User: The target is a thioesterase domain-containing protein from Actinomycetota, and the binder is a nanobody.

Target sequence: MVVEGVATKAICPTNVNAVPHRHEVKVRFYELDPYGHLNHSAYIQLFETGRIEMLEQAGVALHEIEKNDFRFVVSQIETSFLKSVEAGAHLIVLTEVLEIRRASSLWWQQIIDESDVVATQRARIAITNSSGKPIRAPREIIEAITPFLSGIKTDE

Starting nanobody: QVQLQESGGGLVQPGGSLRLSCAASGSSFSSYVYGWYRQAPGKQREQVATIGTKGVTVYADSVKGRFTISRDNAKNTVYLQMNSLKPEDTAVYYCNAIGLVSDDDLEESWGQGTQVTVSS

A model of the two together, with the target as the first chain:
Amino acid sequence: MVVEGVATKAICPTNVNAVPHRHEVKVRFYELDPYGHLNHSAYIQLFETGRIEMLEQAGVALHEIEKNDFRFVVSQIETSFLKSVEAGAHLIVLTEVLEIRRASSLWWQQIIDESDVVATQRARIAITNSSGKPIRAPREIIEAITPFLSGIKTDE
Amino acid sequence: QVQLQESGGGLVQPGGSLRLSCAASGSSFSSYVYGWYRQAPGKQREQVATIGTKGVTVYADSVKGRFTISRDNAKNTVYLQMNSLKPEDTAVYYCNAIGLVSDDDLEESWGQGTQVTVSS
């Protein structure tokens, strides 16, 4: 979705090896499919929880967002499922921001089981008002997510 | 555009402490997100700590509990208190500022760096 009337540059500062947000979670047996592996829909929910937890750590609680008449909306998701996850696994959801534009941002997330990357996700997050119209992100939102900005990695 | 100057680096023994300072000038200090990054020889520059405009902090796992980032808006200065220093903390430490310069531009500025050396 393109924000009408906004011709903003992508803001991708050169920032290498930023610290992603970490959210720890334990897989419950009722999140499993009939074969005993984490259901694919549960991966998506874990990624969403990771984004919510990062925002809360940054001082942006969901109830405050609703009171201020703007909403986070996922406009595009690309998810890769790399390895299965079994009951009782302790997972880490890593969340970072690759790109900030005035009305949207690009987020990169990984789910880690021990040392294995079991899933990845690229998500485009837009800001809308309560009627669903795309709007410029409030300055406070841009400032809150900036500490997790890693940018496109350009060093080897 | 904000200009950053680090100070406070030096040689210190393991277990010692240092406080780095980053003086900011040339724009509105309180509107920027500040961070400390470090780069050891042969390694990529890595985030050490970041502090947001409302004081929310982010730390690398390797420094949690030992380092503290803070900001003093009255003095336009950002600090990194480094305690229980280890040889692995040896690096050039850089101050970073990211903020909206206007309603449409997000800018990033870096200081020149200050050397921290931890050795007996």

Where do they meet?

Expert: The site spans target helix residues Arg139 to Thr146, neighbouring Pro147 and Phe148, and loops around Asn17 and Arg102. The nanobody's three CDR loops gather around the helix, while its framework residues Gln44 and Gln47 hydrogen-bond to target Asn17. Numbering is sequential along each chain. All structures and binding changes here are computed predictions, not measurements.

User: Taking the start as the reference, does Lys54→Tyr/Val58→Met weaken or strengthen binding?

Expert: It greatly weakens predicted binding. In the reference's CDR2, Lys54 only grazes target Glu140, while Val58 rests against target Val19 and Phe148. The mutant has no reliable placement. A longer methionine may crowd that hydrophobic patch, but either mutation could be responsible.

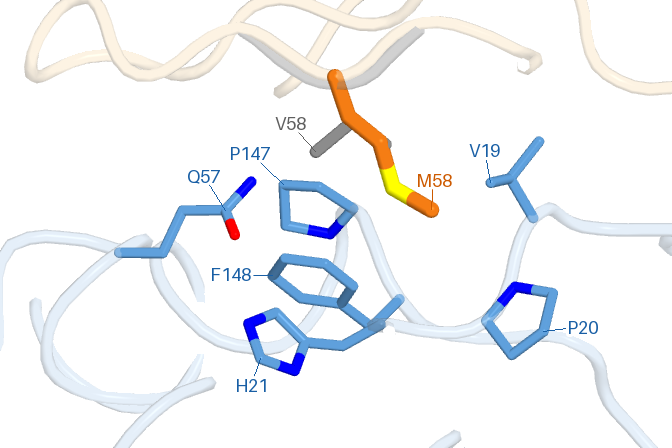
Val58→Met is overlaid on the earlier pose near target Val19 and Phe148, with the old side chain gray, the new orange and target residues blue. Dashes in these pictures mark polar contacts in a single prediction; a bond that most other predictions lack is treated as absent in the text.

User: How would you describe the impact of Leu100→Phe/Asp103→Ser?

Expert: Negative, by prediction. In CDR3, Phe100 meets target Arg139 and Ile142 as leucine does, and Leu106 gains contact with that isoleucine. However, Ser103 loses aspartate's backbone hydrogen bond to target Arg102. Removing an acid near arginines could be the cost, as could the bulkier ring.

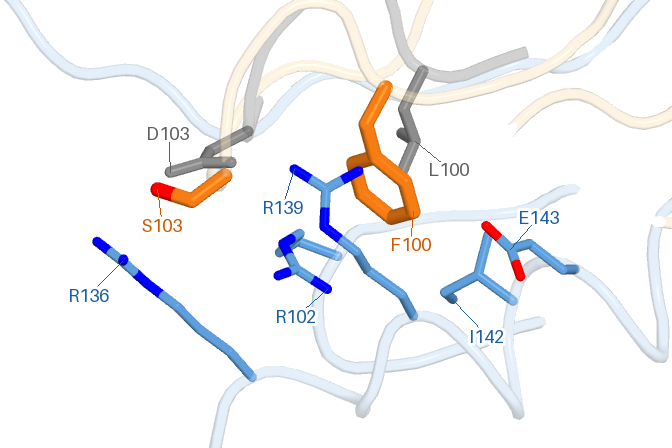
Leu100→Phe/Asp103→Ser is shown with target Arg102, Arg139 and Ile142.

User: What's Val56→Ser/Leu100→Val likely to do to binding?

Expert: Little change is predicted, so the reference stays. Ser56 in CDR2 gives up contact with target Ala58. Val100 keeps leucine's partners and adds a backbone hydrogen bond to target Arg139. The loss and gain may offset each other.

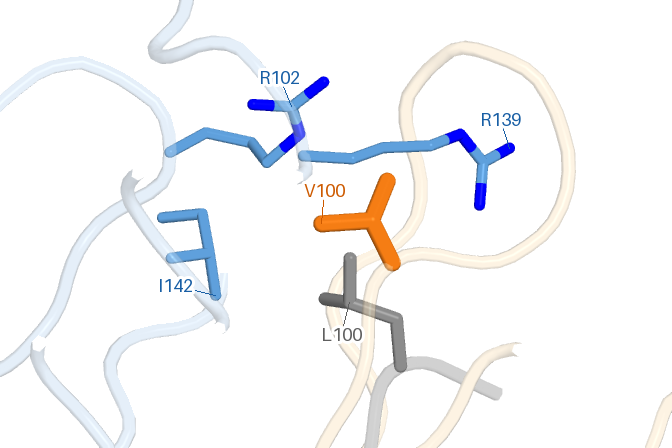
Leu100→Val is shown with target Arg102, Arg139 and Ile142.

User: Would Thr53→Val/Val56→Ser compromise the binder's hold?

Expert: Yes, the predicted hold suffers badly, with no dependable pose. Thr53 in CDR2 hydrogen-bonds to target Glu143, and valine has a similar shape but no hydroxyl. Since Ser56 is tolerated in the previous mutant, suspicion falls on Val53, though it isn't tested alone.

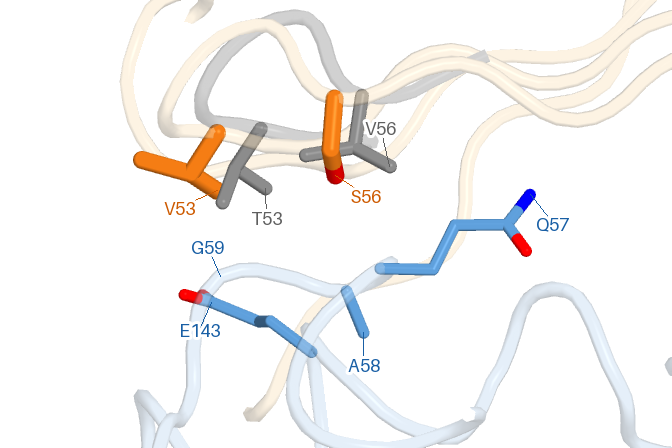
Thr53→Val/Val56→Ser is shown with target Ala58 and Glu143.

User: Does Asp103→Pro weaken or strengthen binding?

Expert: It sharply weakens modelled binding. Asp103 hydrogen-bonds through its backbone to target Arg102, whereas the mutant cannot be placed with confidence. Proline lacks an amide hydrogen and restricts the backbone, so it may distort CDR3 as well as removing a charge.

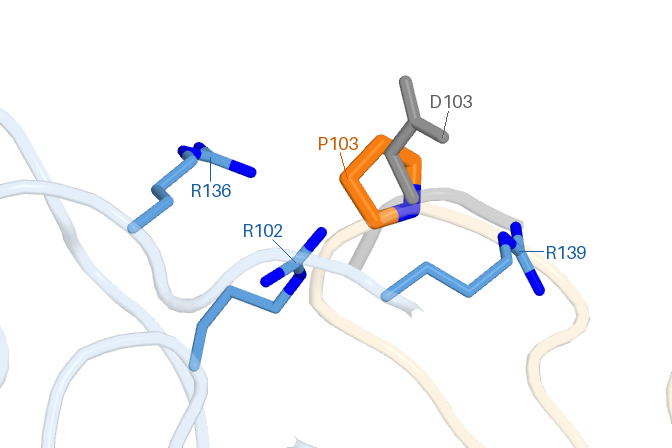
Asp103→Pro is overlaid on the earlier pose near target Arg102, Arg136 and Arg139.

User: How would you describe the impact of Ser31→Arg/Val33→Thr?

Expert: Positive in the prediction, and this mutant becomes the reference. In CDR1, Ser31 hardly reaches target Glu143, but Arg31 forms a salt bridge with it and lies against target Arg139 despite their like charges. Thr33 keeps valine's contacts with target Thr146 and Pro147 but not Glu143, and framework Gln47 loses some contacts. The salt bridge plausibly outweighs these costs, though the mutations aren't separated.

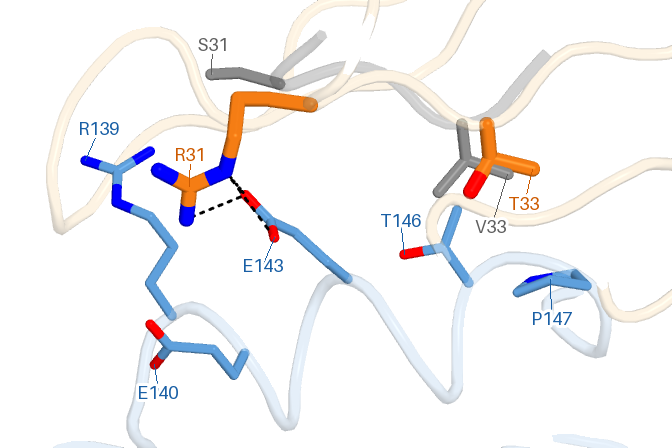
Ser31→Arg/Val33→Thr is shown with target Arg139, Glu143, Thr146 and Pro147.

User: What's Lys54→Thr/Asp105→Met likely to do?

Expert: It is expected to diminish binding greatly. Position 54 has no steady partner before or after, and CDR3 position 105 just brushes target Lys9 either way. Elsewhere, binder Thr33 loses target Thr146 and binder Glu108 loses target Ile11. The mutated residues' own contacts don't explain the drop.

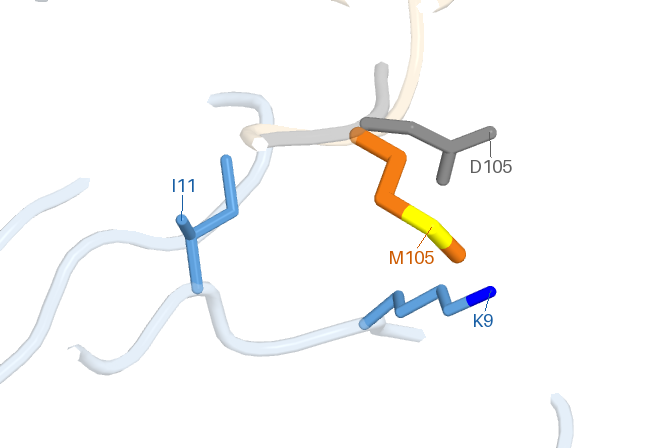
Asp105→Met is shown with target Lys9 and Ile11.

User: Would Thr33→Val/Val56→Gly compromise the hold?

Expert: Yes, severely, according to the prediction, and no trustworthy pose emerges. Valine at 33 already fits against target Thr146 and Pro147 in the starting design, making Gly56 the likelier cause. It removes the side chain touching target Ala58 and may loosen CDR2 more than serine does.

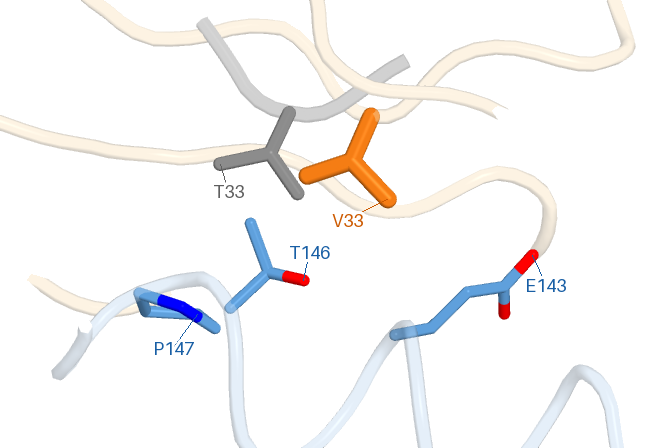
Thr33→Val is shown with target Glu143, Thr146 and Pro147.

User: Does Thr50→Ile/Leu100→Asn weaken or strengthen binding?

Expert: Predicted binding is far weaker, and the mutant's placement is uncertain. In the reference, CDR2's Thr50 sits against target Pro147, and Leu100 against target Arg139 and Ile142. Isoleucine may crowd the proline, or polar asparagine may suit leucine's hydrophobic spot poorly.

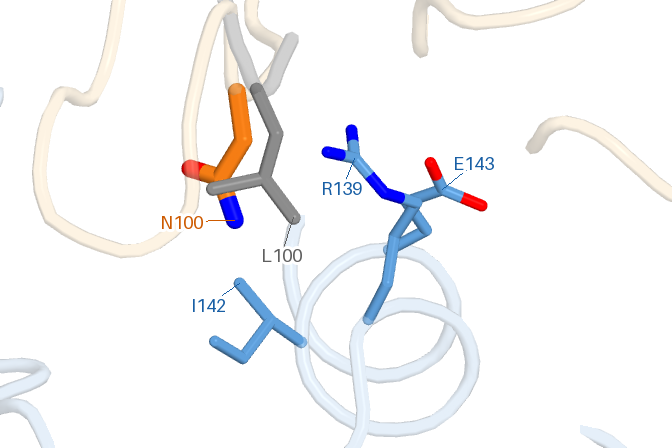
Leu100→Asn is overlaid on the earlier pose near target Arg139 and Ile142.

User: How would you describe the impact of Ser102→Gly?

Expert: Negligible, as modelled, so it isn't kept. Ser102 in CDR3 skims target Arg139, while glycine makes a backbone hydrogen bond to it. Extra loop flexibility may cancel that bond's benefit.

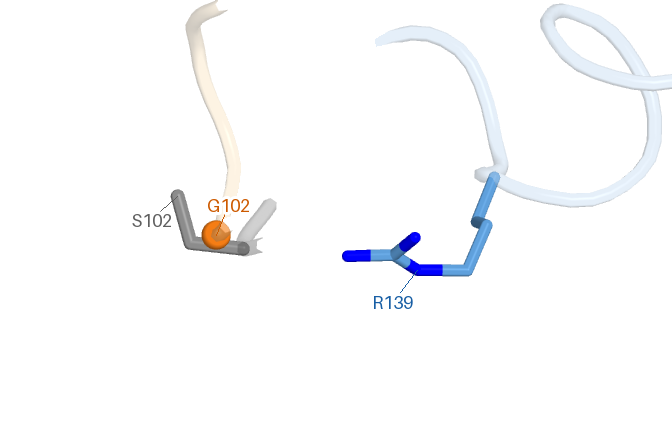
Ser102→Gly is shown with target Arg139.

User: What's Ser102→Gly/Asp104→Tyr likely to do?

Expert: It is predicted to enhance binding, and both mutations join the reference. Gly102 again bonds to target Arg139. Asp104's salt bridges with target Arg102 and Arg136 give way to a tyrosine that lies against both, hydrogen-bonds to Arg136 and reaches target Lys9 and Ile11. The pose shifts: binder Lys54 gains a salt bridge with target Glu140, while framework backbone bonds to target Asn17 are lost. Since Gly102 alone changes little, tyrosine's broad ring probably supplies the gain, at least alongside glycine.

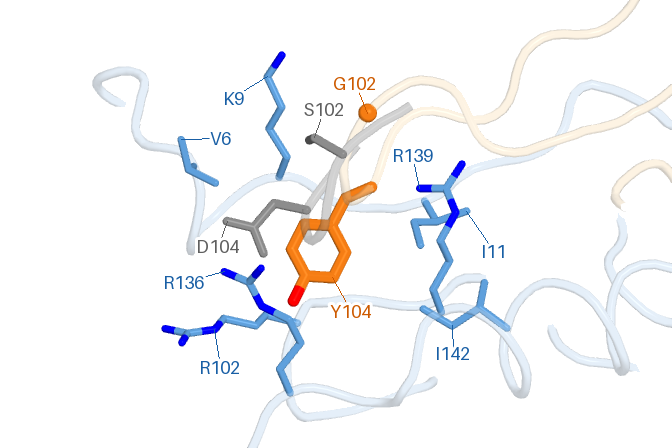
Ser102→Gly/Asp104→Tyr is shown with target Lys9, Ile11, Arg102, Arg136 and Arg139.

User: Would Thr57→Pro compromise the hold?

Expert: Yes, the computed loss is large. Either residue scarcely touches target Gln57, but the CDR2 neighbours suffer: Thr50 and Val56 both lose target Pro147, and Val56 also loses target Ala58. Proline probably bends the backbone that positions them.

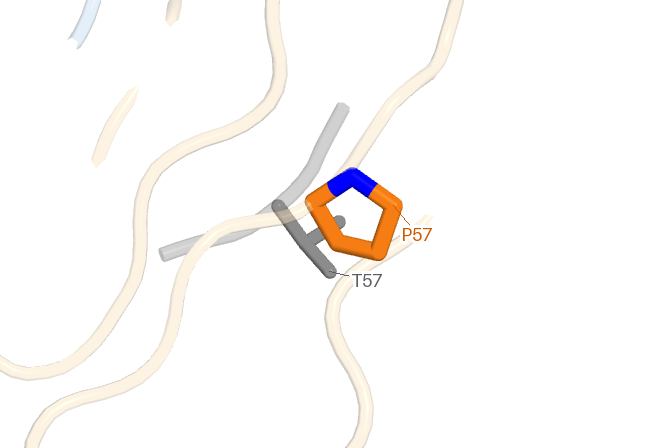
Thr57→Pro is shown with no target residue near enough to draw.

User: Does Val56→Glu/Leu106→Val weaken or strengthen binding?

Expert: It weakens predicted binding drastically, leaving no credible pose. Val56 now nestles among target Gln57, Ala58, Pro147 and Phe148, while Leu106 in CDR3 touches target Ile11 and Pro13. Burying a charge in the mostly nonpolar patch around Val56 could be costly, and shortening Leu106 may contribute.

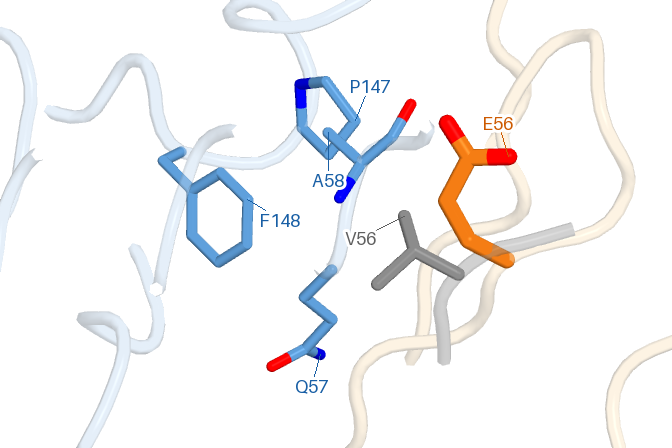
Val56→Glu is shown with target Gln57, Ala58, Pro147 and Phe148.

User: How would you describe the impact of Thr33→His/Asp103→Tyr?

Expert: Strongly negative in the prediction, with the pose unresolved. Thr33 fits against target Thr146 and Pro147, where histidine may be too large. Asp103 now forms a salt bridge with target Arg136, which tyrosine cannot replace. Either change could account for it.

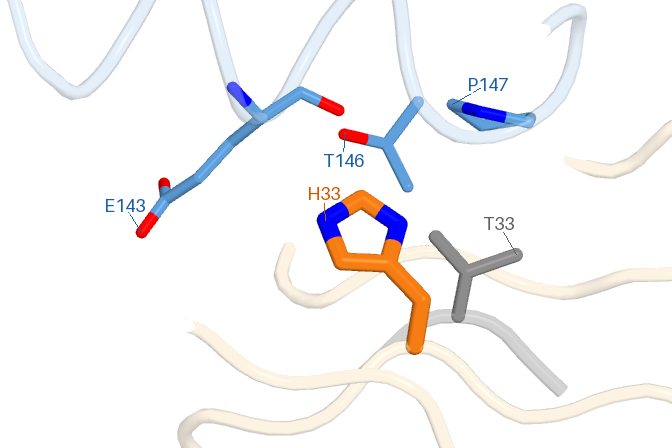
Thr33→His is shown with target Glu143, Thr146 and Pro147.

User: What's Thr57→Ile/Leu106→Asn likely to do?

Expert: Expected binding falls steeply, and the mutant has no clear placement. Thr57 only grazes target Gln57, but isoleucine might disturb CDR2. Asparagine would also be a poor substitute for leucine against target Ile11 and Pro13. Neither explanation is isolated.

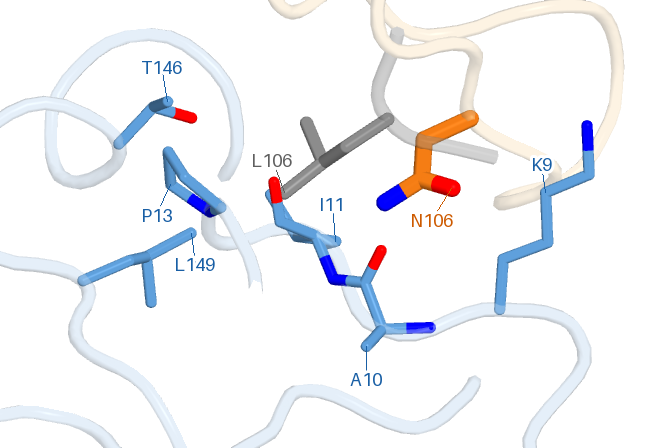
Leu106→Asn is shown with target Ile11, Pro13, Thr146 and Leu149.

User: Would Lys54→Arg/Leu106→Arg compromise the hold?

Expert: Unlikely; the predicted hold stays about the same, and the reference stands. In a shifted pose, Arg54 trades lysine's salt bridge with target Glu140 for one with target Glu64. Arg106 leaves target Ile11 and Pro13 to hydrogen-bond with the target backbone at Thr146 and Leu149. These long side chains seem to compensate by finding new partners.

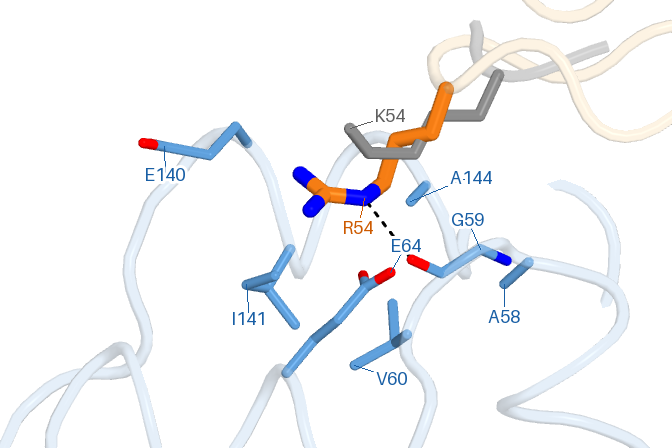
Lys54→Arg is shown with target Gly59, Glu64, Glu140 and Ala144.

User: Does Glu108→Asn weaken or strengthen binding?

Expert: It strengthens predicted binding and is kept. Glu108 in CDR3 hydrogen-bonds to target Thr14, whereas Asn108 bonds to the backbone of target Lys153. Unlike a carboxylate, its amide can donate a hydrogen bond. The pose shifts, bringing framework Gln44 and Arg45 against target Val16, while binder Lys54 loses its salt bridge. The gain may come from this reseating as much as from the new bond.

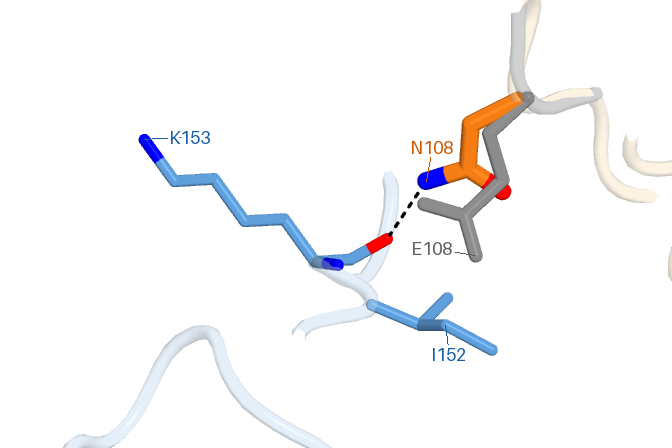
Glu108→Asn is shown near target Ile152 and Lys153, with the old binder overlaid on the new pose.

User: Which design is best overall?

Expert: The one carrying Ser31→Arg/Val33→Thr/Ser102→Gly/Asp104→Tyr/Glu108→Asn. It is predicted to bind far better than the start, with a confidently modelled interface.

Final sequence: QVQLQESGGGLVQPGGSLRLSCAASGSSFSRYTYGWYRQAPGKQREQVATIGTKGVTVYADSVKGRFTISRDNAKNTVYLQMNSLKPEDTAVYYCNAIGLVGDYDLENSWGQGTQVTVSS

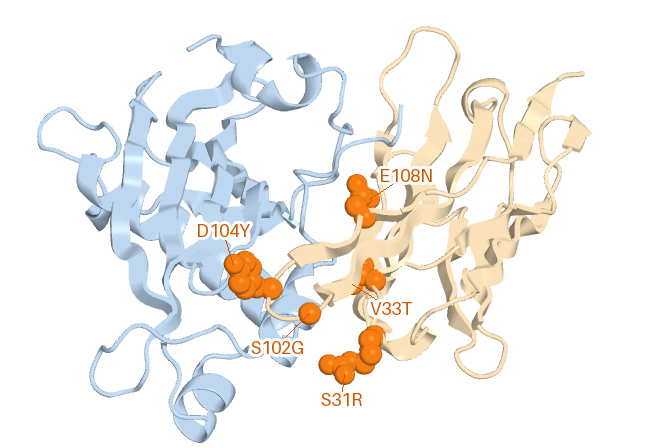
The final complex shows the target in pale blue and the binder in pale orange, with side chains that differ from the start as orange spheres.

User: What does this target want from a binder?

Expert: Along the target helix, the predictions favor polar partners for Glu143: the binder's Arg31, introduced together with Thr33, and probably Thr53. They favor compact side chains at binder positions 33, 50, 56 and 58, around target Thr146, Pro147 and Phe148, and an aliphatic residue at 100 against target Arg139 and Ile142.

Further along CDR3, they favor keeping Asp103, placing Tyr104 against target Arg102 with Gly102 nearby, and offering the neutral amide of Asn108 to the target's tail. The framework also carries the final interface: Arg45 and Gln47 pair with the backbone of target Asn17, Arg45 forms salt bridges with target Asp155 and Glu156, and Tyr37 and Trp110 cover target Val16.

The clearest thing to avoid is proline at binder position 57 or 103. Paired mutations also cast doubt on glycine or glutamate at 56, valine at 53, asparagine at 100 or 106, and larger residues at 33, 50 or 58, though their individual shares of the predicted losses remain uncertain.